# A nanobody against an aminoglycoside acetyltransferase

The surface this nanobody covers on aminoglycoside N(6')-acetyltransferase type 1, from Pseudomonadota, is built mainly of β-strands, bordered by loops and the end of a helix. The strands display aromatic and aliphatic side chains alongside acidic ones.

Target sequence: MRALLWPGDHELEIGAHFDGGPATAAVFVVDLGDGRLGGFIEVGARAYAEGCDTSPVAYVEGWWVDEDLRRKGVGAALMRAGEAWARERGFAEIASDALIENAVSLAAHRALGFQEIERIVCFAKAL

Starting nanobody: QVQLQESGGGLVQPGGSLRLSCAASGTIRRLRFMGWYRQAPGKERELVASIFSFGSIYYAESVEGRFTISRDNVKNTLYLQMNSLKPEDTAMYYCRDYLTLSWGQGTQVTVSS

Here is the predicted structure of the unmutated complex.
């Protein structure tokens, strides 16, 4: 699965990457043409996400863009690929999270139509 | 805050092997989205390998088949197994946590004949 990045006629492509991952998730990468990674998004499914009415819901597990490629639409293109993957699989909703101190990520989510639902403190304990 | 500490670098002959470790500490224990980068003198820092939350792995073309990234979330440690080393693999190697944008201080790998 591939999508060409715009702007321009560059050979920047978003490709699905399935090496080592489960069939119920996908990684899309921006390949810079020589194996270098310009960005990625990992999407999967969760049984529940706060603010969503459907289950399972598509979930953005990670979303990263190389600083050299920021503000060139790469982040938006990666999110569109993740959303297309979700739509093809019948998901009606997509959810995500970010660290509360990561202002760049929070702004990028809002710019792409995500609504902030809540802020949480997470606890975990090994058994 | 996550602290990252690399180790395992050194001097090795062409064709040799090294295993790099990156120990993570702090309040975040799981290594969800991690990568190894390297920087040779006079060059920009470049990606070597990334490992994603569900275990998908992405390698730079120049190291694919020779290097293996892995992680142990019980030990909070990221690894890079480097086999069939070449002089062009000589660089400072850094680990990175994509979610916190954190870098380690680096460990030097030198491959010389």
């Amino acid at each position: 699965m591939r999508a060409l990045l715009w702007p321009g006629d560059h050979e920047l492509e978003i490709g699905a990457h399935f090496d080592g991952g489960p069939a119920t998730a996908a990684v899309f990468v921006v390949d810079l043409g020589d194996g270098r990674l310009g960005g990625f998004i990992e999407v999967g499914a969760r049984a529940y996400a706060e603010g969503c009415d459907t289950s399972p819901v598509a979930y953005v597990e990670g979303w990263w863009v190389d600083e050299d490629l920021r503000r060139k639409g790469v982040g938006a293109a990666l999110m569109r690929a993740g959303e297309a993957w979700a739509r093809e699989r019948g998901f009606a909703e997509i959810a995500s999270d970010a660290l509360i101190e990561n202002a760049v990520s929070l702004a990028a989510h809002r710019a792409l139509g995500f609504q902030e639902i809540e802020r949480i403190v997470c606890f975990a304990k090994a058994l | 805050q996550v602290q990252l500490q690399e180790s395992g670098g050194g001097l090795v002959q062409p064709g040799g092997s090294l295993r790099l470790s990156c120990a993570a500490s702090g309040t975040i224990r799981r290594l969800r989205f991690m990568g190894w980068y390297r920087q040779a003198p006079g060059k920009e820092r470049e990606l070597v390998a990334s490992i994603f939350s569900f275990g998908s792995i992405y390698y730079a073309e120049s190291v694919e088949g020779r290097f293996t990234i892995s992680r142990d979330n019980v030990k909070n440690t990221l690894y890079l197994q480097m086999n069939s080393l070449k002089p062009e693999d000589t660089a400072m190697y850094y680990c990175r946590d994509y979610l916190t944008l954190s870098w380690g201080q680096g460990t030097q790998v030198t491959v010389s004949s």

Numbering runs sequentially along each chain and follows no antibody scheme. Every structure and binding outcome here is computed rather than measured. Each mutant is made from, and compared with, the template, meaning the best design so far.

## Contacts with the target's strands

The first mutant combines Arg32 to His in the binder's CDR1 with Phe52 to Tyr in CDR2. Arg32 forms a salt bridge with target Glu61 and hydrogen-bonds to its backbone, while Phe52 rests on target Val27 and Phe40. Edited this way, the binder is predicted to bind far less strongly. No reliable complex emerges, and neither substitution can be singled out.

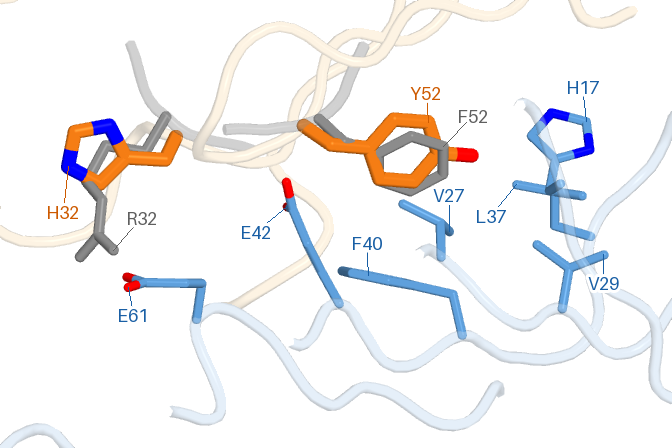
Arg32 to His and Phe52 to Tyr, with old side chains gray, new ones orange, and target residues, including Val27, Phe40 and Glu61, blue. Throughout, dashed lines are the polar contacts of just the one model drawn; the text goes by what most predictions agree on, which may be fewer bonds.

Another mutant pairs Ile57 to Gln with Tyr98 to Val. The backbone of Ile57 hydrogen-bonds to target His17 and Asp19; Tyr98, in CDR3, lies against target Phe40 and Trp64. The modelled variant is seemingly a much weaker binder. Its placement is uncertain, so lost aromatic packing is only one possible cause.

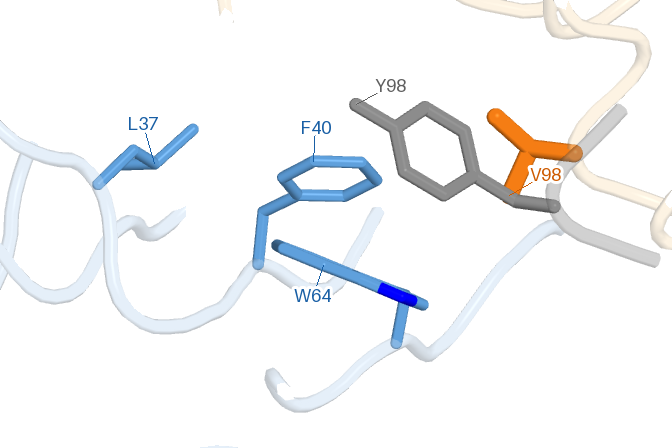
Tyr98 to Val beside target Leu37, Phe40 and Trp64.

Arg32 to Tyr alone replaces the partner of target Glu61, and also removes a positive charge from near target Arg46. The predicted effect on binding is a reduction. Tyr32 finds no lasting contact, suggesting that arginine's bonds outweigh any repulsion. The starting design remains the template.

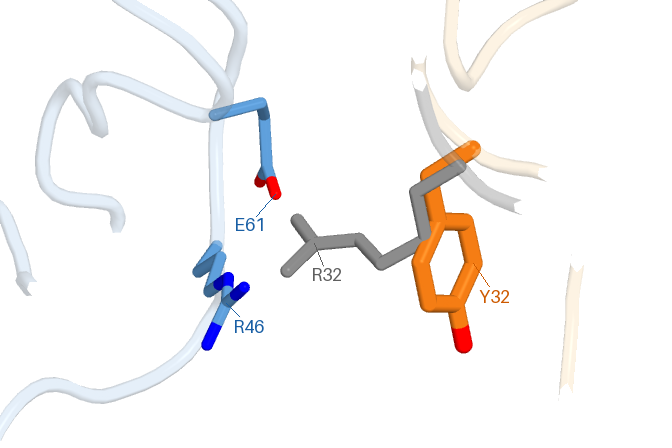
Arg32 to Tyr beside target Arg46 and Glu61.

## Around target Glu42 and Asp19

Phe54 to Leu alters a CDR2 residue that touches target Pro22, Ala25, Glu42 and Glu61. With it applied, predicted binding is enhanced, and this mutant becomes the template. Leucine keeps the same neighbours and the backbone hydrogen bond to target Glu42. It may fit more easily, although the contacts do not explain the gain.

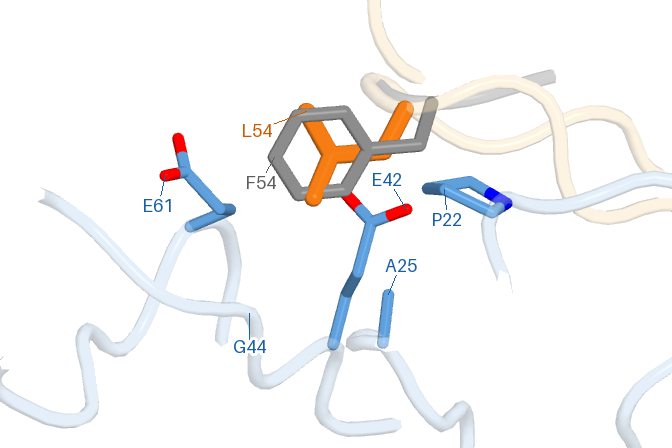
Phe54 to Leu among target Pro22, Ala25, Glu42 and Glu61.

Ile57 to Thr puts a smaller, polar side chain where CDR2 meets target His17 and Asp19. So edited, the binder is expected to bind about as strongly, and Ile57 stays. The hydrogen bonds persist, probably because they need only the binder's backbone.

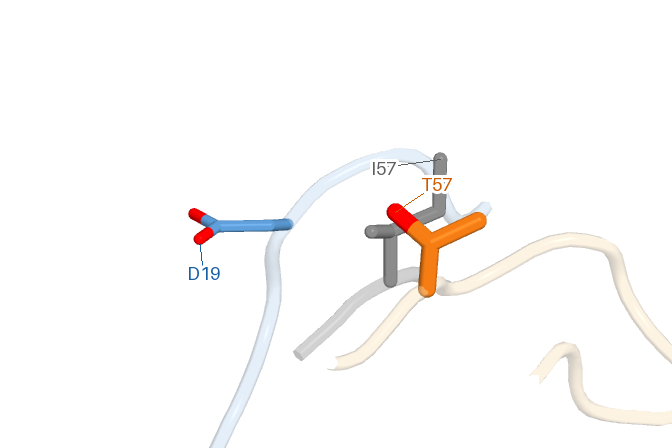
Ile57 to Thr beside target Asp19.

Leu54 to Tyr returns a ring to the site lined by target Pro22, Ala25, Glu42 and Glu61. In the model, this variant seems no different as a binder, so Leu54 stays. Tyrosine reaches target Gly44 and hydrogen-bonds to target Glu61, which may offset the cost of accommodating a ring.

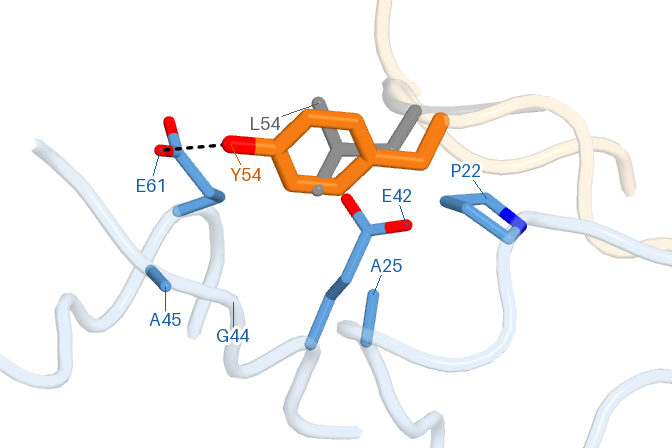
Leu54 to Tyr among target Pro22, Glu42, Gly44 and Glu61.

The next mutant joins Phe33 to Tyr with Ile57 to Arg. Phe33, in CDR1, sits against target Phe40, Glu42, Glu61 and Gly62, while Ile57 makes its backbone bonds to target His17 and Asp19. The computed effect on binding is an improvement, and both substitutions enter the template. Tyr33 adds hydrogen bonds to target Glu42 and the backbone of target Glu61 and Gly62; Arg57 keeps the existing bonds. Either could contribute, and this mutant cannot separate them.

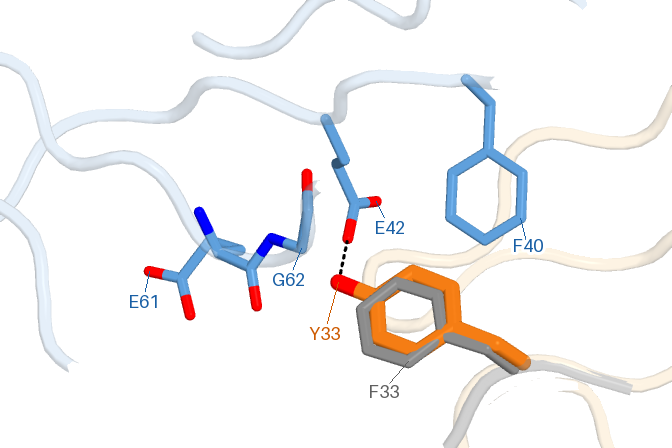
Phe33 to Tyr among target Phe40, Glu42, Glu61 and Gly62.

## CDR2 beside the helix

Gly55 to Asn comes together with Tyr58 to Leu. Gly55 only grazes the target, chiefly its Asp19 to Gly21 loop, whereas Tyr58 contacts target His17 and Val29 and hydrogen-bonds to target Asp31. With both applied, predicted binding is roughly maintained, and neither is kept. Asn55 stays peripheral and Leu58 retains only target His17. The ring may be dispensable, or a new contact between binder Leu99 and target Trp64 may compensate.

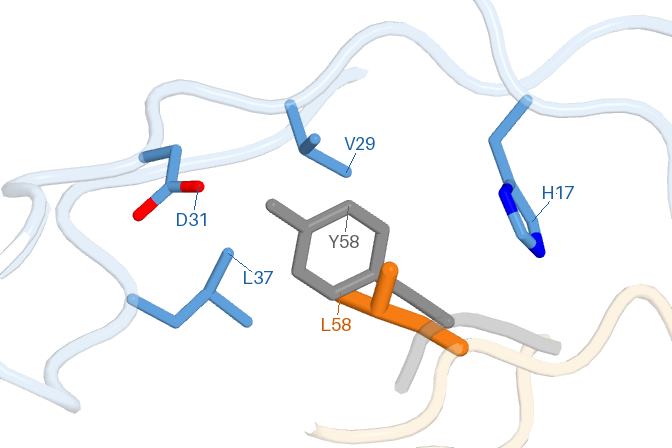
Tyr58 to Leu beside target His17, Val29 and Asp31.

Ser56 to Thr adds a methyl group to a residue touching target Val27. The resulting binder is predicted to bind about as strongly, and Ser56 stays. Threonine also reaches target His17 and Phe18, but these contacts apparently add little.

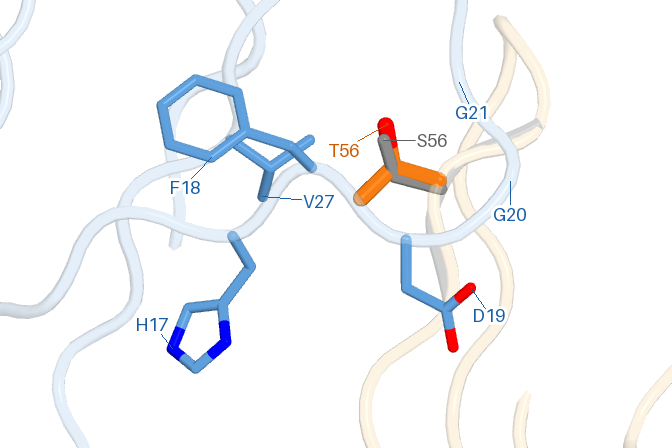
Ser56 to Thr beside target His17, Phe18 and Val27.

## The hydrophobic patch and its rim

Tyr98 to Arg replaces the ring lying on target Phe40 and Trp64. Modelled with the target, this variant appears a far weaker binder. Arginine still touches both and gains a salt bridge with target Asp66, but the backbone hydrogen bond to target Trp64 disappears. A flexible, charged chain probably suits this aromatic surface poorly.

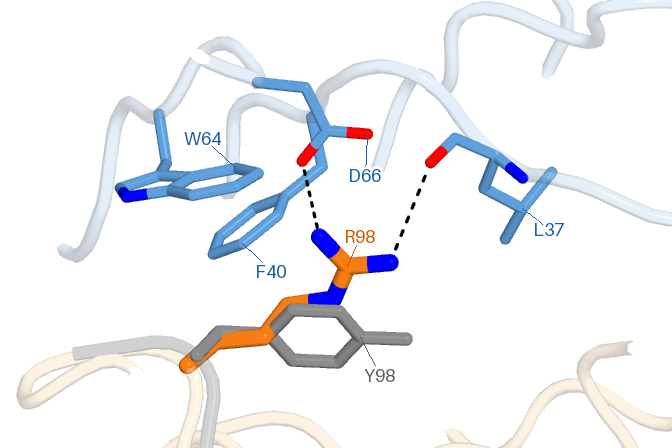
Tyr98 to Arg among target Leu37, Phe40, Trp64 and Asp66.

Phe52 to Ile exchanges the ring on target Val27 and Phe40 for a branched chain. The predicted effect on binding is a large reduction. Isoleucine keeps those partners, yet binder Ser53 loses its hydrogen bond to target Glu42, and binder Arg32 its bond to the backbone of target Glu61. The ring may therefore help position its neighbours.

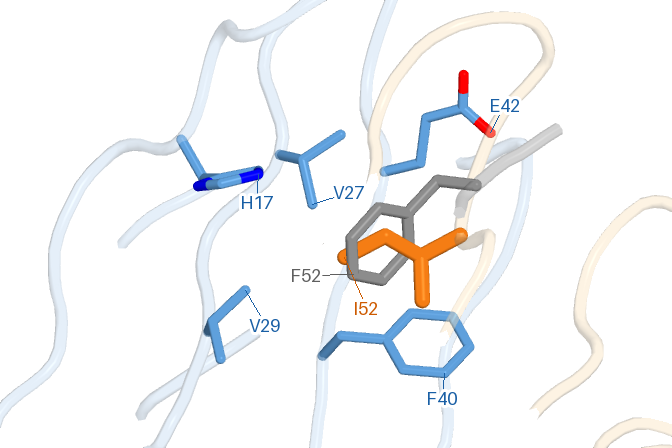
Phe52 to Ile beside target Val27, Phe40 and Glu42.

Tyr98 to Lys again changes the residue covering target Phe40 and Trp64. With lysine there, computed binding is greatly reduced. Only packing against target Trp64 survives at this position, which is consistent with a preference for a broad ring.

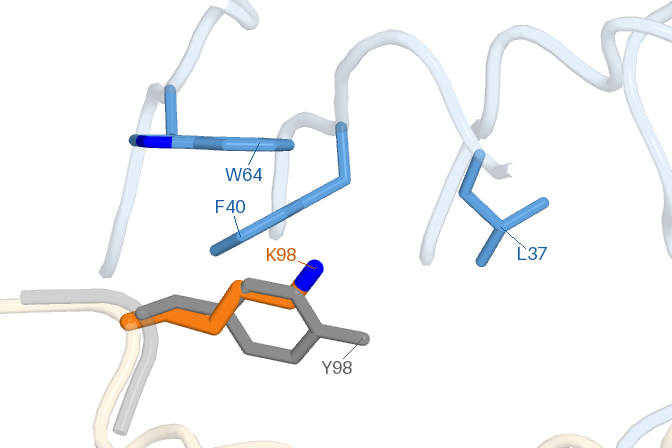
Tyr98 to Lys beside target Leu37, Phe40 and Trp64.

Tyr58 to Asp changes the side chain that meets target His17, Val29 and Asp31. This binder is expected to bind less strongly, and the template is again unchanged. Asp58 trades those contacts for target Phe18. Unlike leucine, it brings a negative charge toward a valine and an aspartate, a plausible reason for the loss.

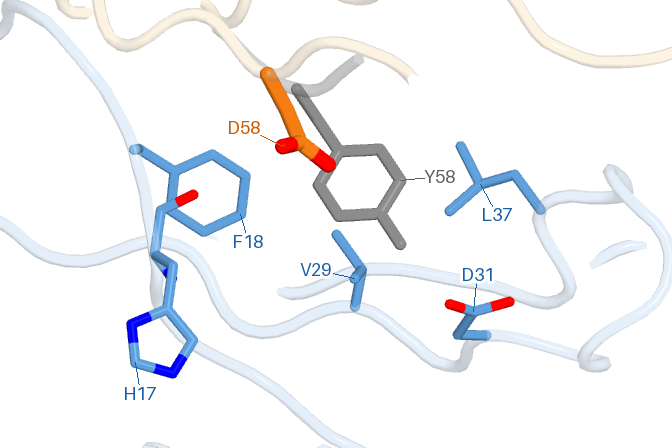
Tyr58 to Asp among target His17, Phe18, Val29 and Asp31.

Binder Leu99 to Met alters a CDR3 residue with no persistent target contact. The modelled variant is seemingly a stronger binder and becomes the template. Met99 settles on target Phe40 and Trp64, probably helped by its longer, unbranched chain. Binder Tyr59 and Glu61 also gain contacts with target His17.

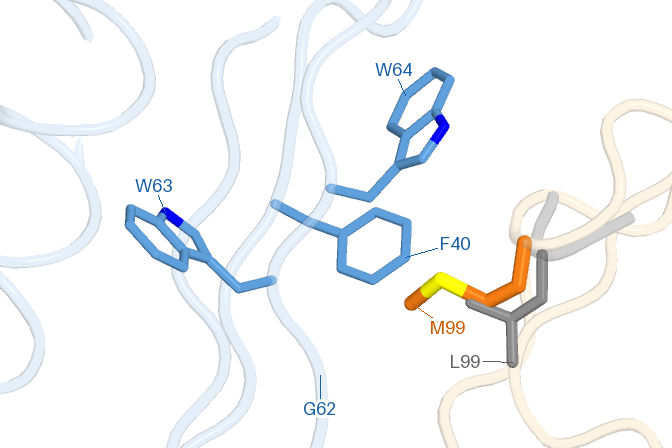
Leu99 to Met beside target Phe40 and Trp64.

## The acidic side chains

Arg57 to Tyr replaces a side chain that, in this template, forms a salt bridge with target Asp19. The predicted effect on binding is a reduction, so Arg57 stays. Tyrosine keeps the backbone bond and leans on target Asp19 and Gly20, but binder Tyr59 and Glu61 lose contacts with target His17. Packing apparently does not replace the charge pair.

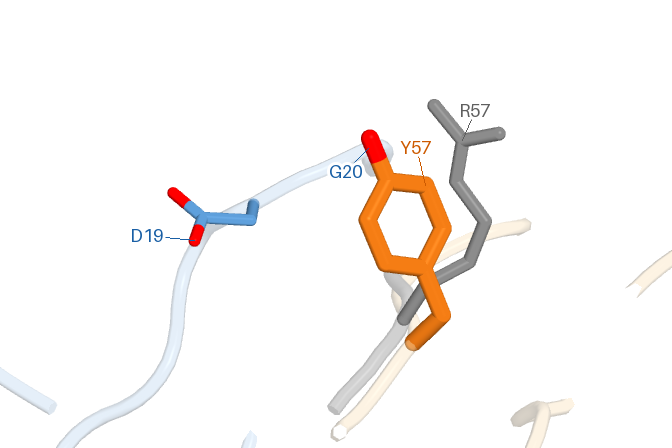
Arg57 to Tyr beside target Asp19 and Gly20.

Tyr33 to Phe removes just the hydroxyl that bonds to target Glu42 and the backbone of target Glu61 and Gly62. With this substitution, predicted binding is sharply reduced, and Tyr33 stays. The ring packs as before, but its hydrogen bonds vanish, along with some binder contacts at target His17 and Phe18. This isolates the hydroxyl and suggests that it contributed to the earlier paired gain.

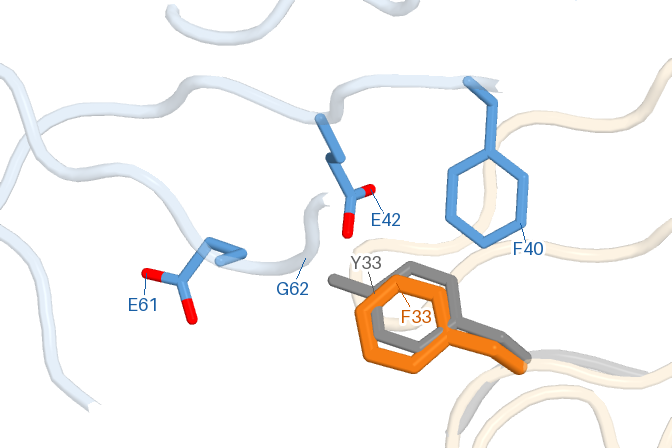
Tyr33 to Phe among target Phe40, Glu42, Glu61 and Gly62.

## The whole interface

The best design carries Phe33 to Tyr, Phe54 to Leu, Ile57 to Arg and Leu99 to Met. Its interface is modelled with confidence, and it is predicted to bind far better than the starting nanobody.

Final sequence: QVQLQESGGGLVQPGGSLRLSCAASGTIRRLRYMGWYRQAPGKERELVASIFSLGSRYYAESVEGRFTISRDNVKNTLYLQMNSLKPEDTAMYYCRDYMTLSWGQGTQVTVSS

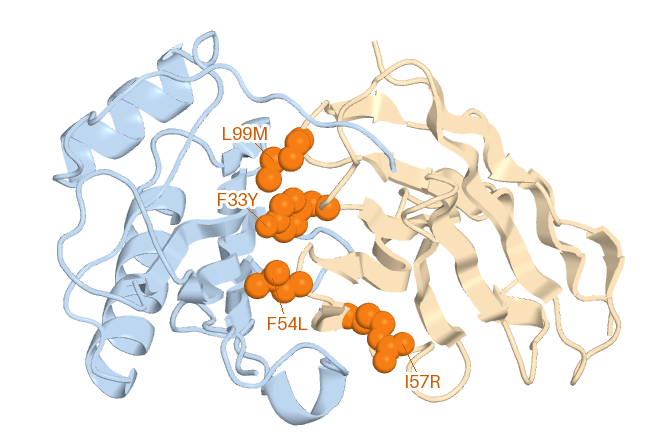
The final complex, with the target pale blue, the binder pale orange and the substituted side chains as orange spheres.

On the target's hydrophobic patch of Val27, Phe40 and Trp64, the predictions favor binder Phe52 and Tyr98, supported by a flexible Met99. Against its acidic residues they favor the hydroxyl of binder Tyr33, with Arg32 facing target Glu61 and Arg57 facing target Asp19. Binder position 54 does best with leucine or tyrosine, and position 58 takes tyrosine or, apparently, leucine. Binder positions 55 and 56 seem tolerant of the modest changes tried.

The predictions argue against a positive charge at binder position 98, aspartate at 58, isoleucine at 52, phenylalanine at 33, and tyrosine in place of Arg32 or Arg57. Overall, they favor rings on the hydrophobic patch and hydrogen-bond donors or positive charges at the acidic residues beside it.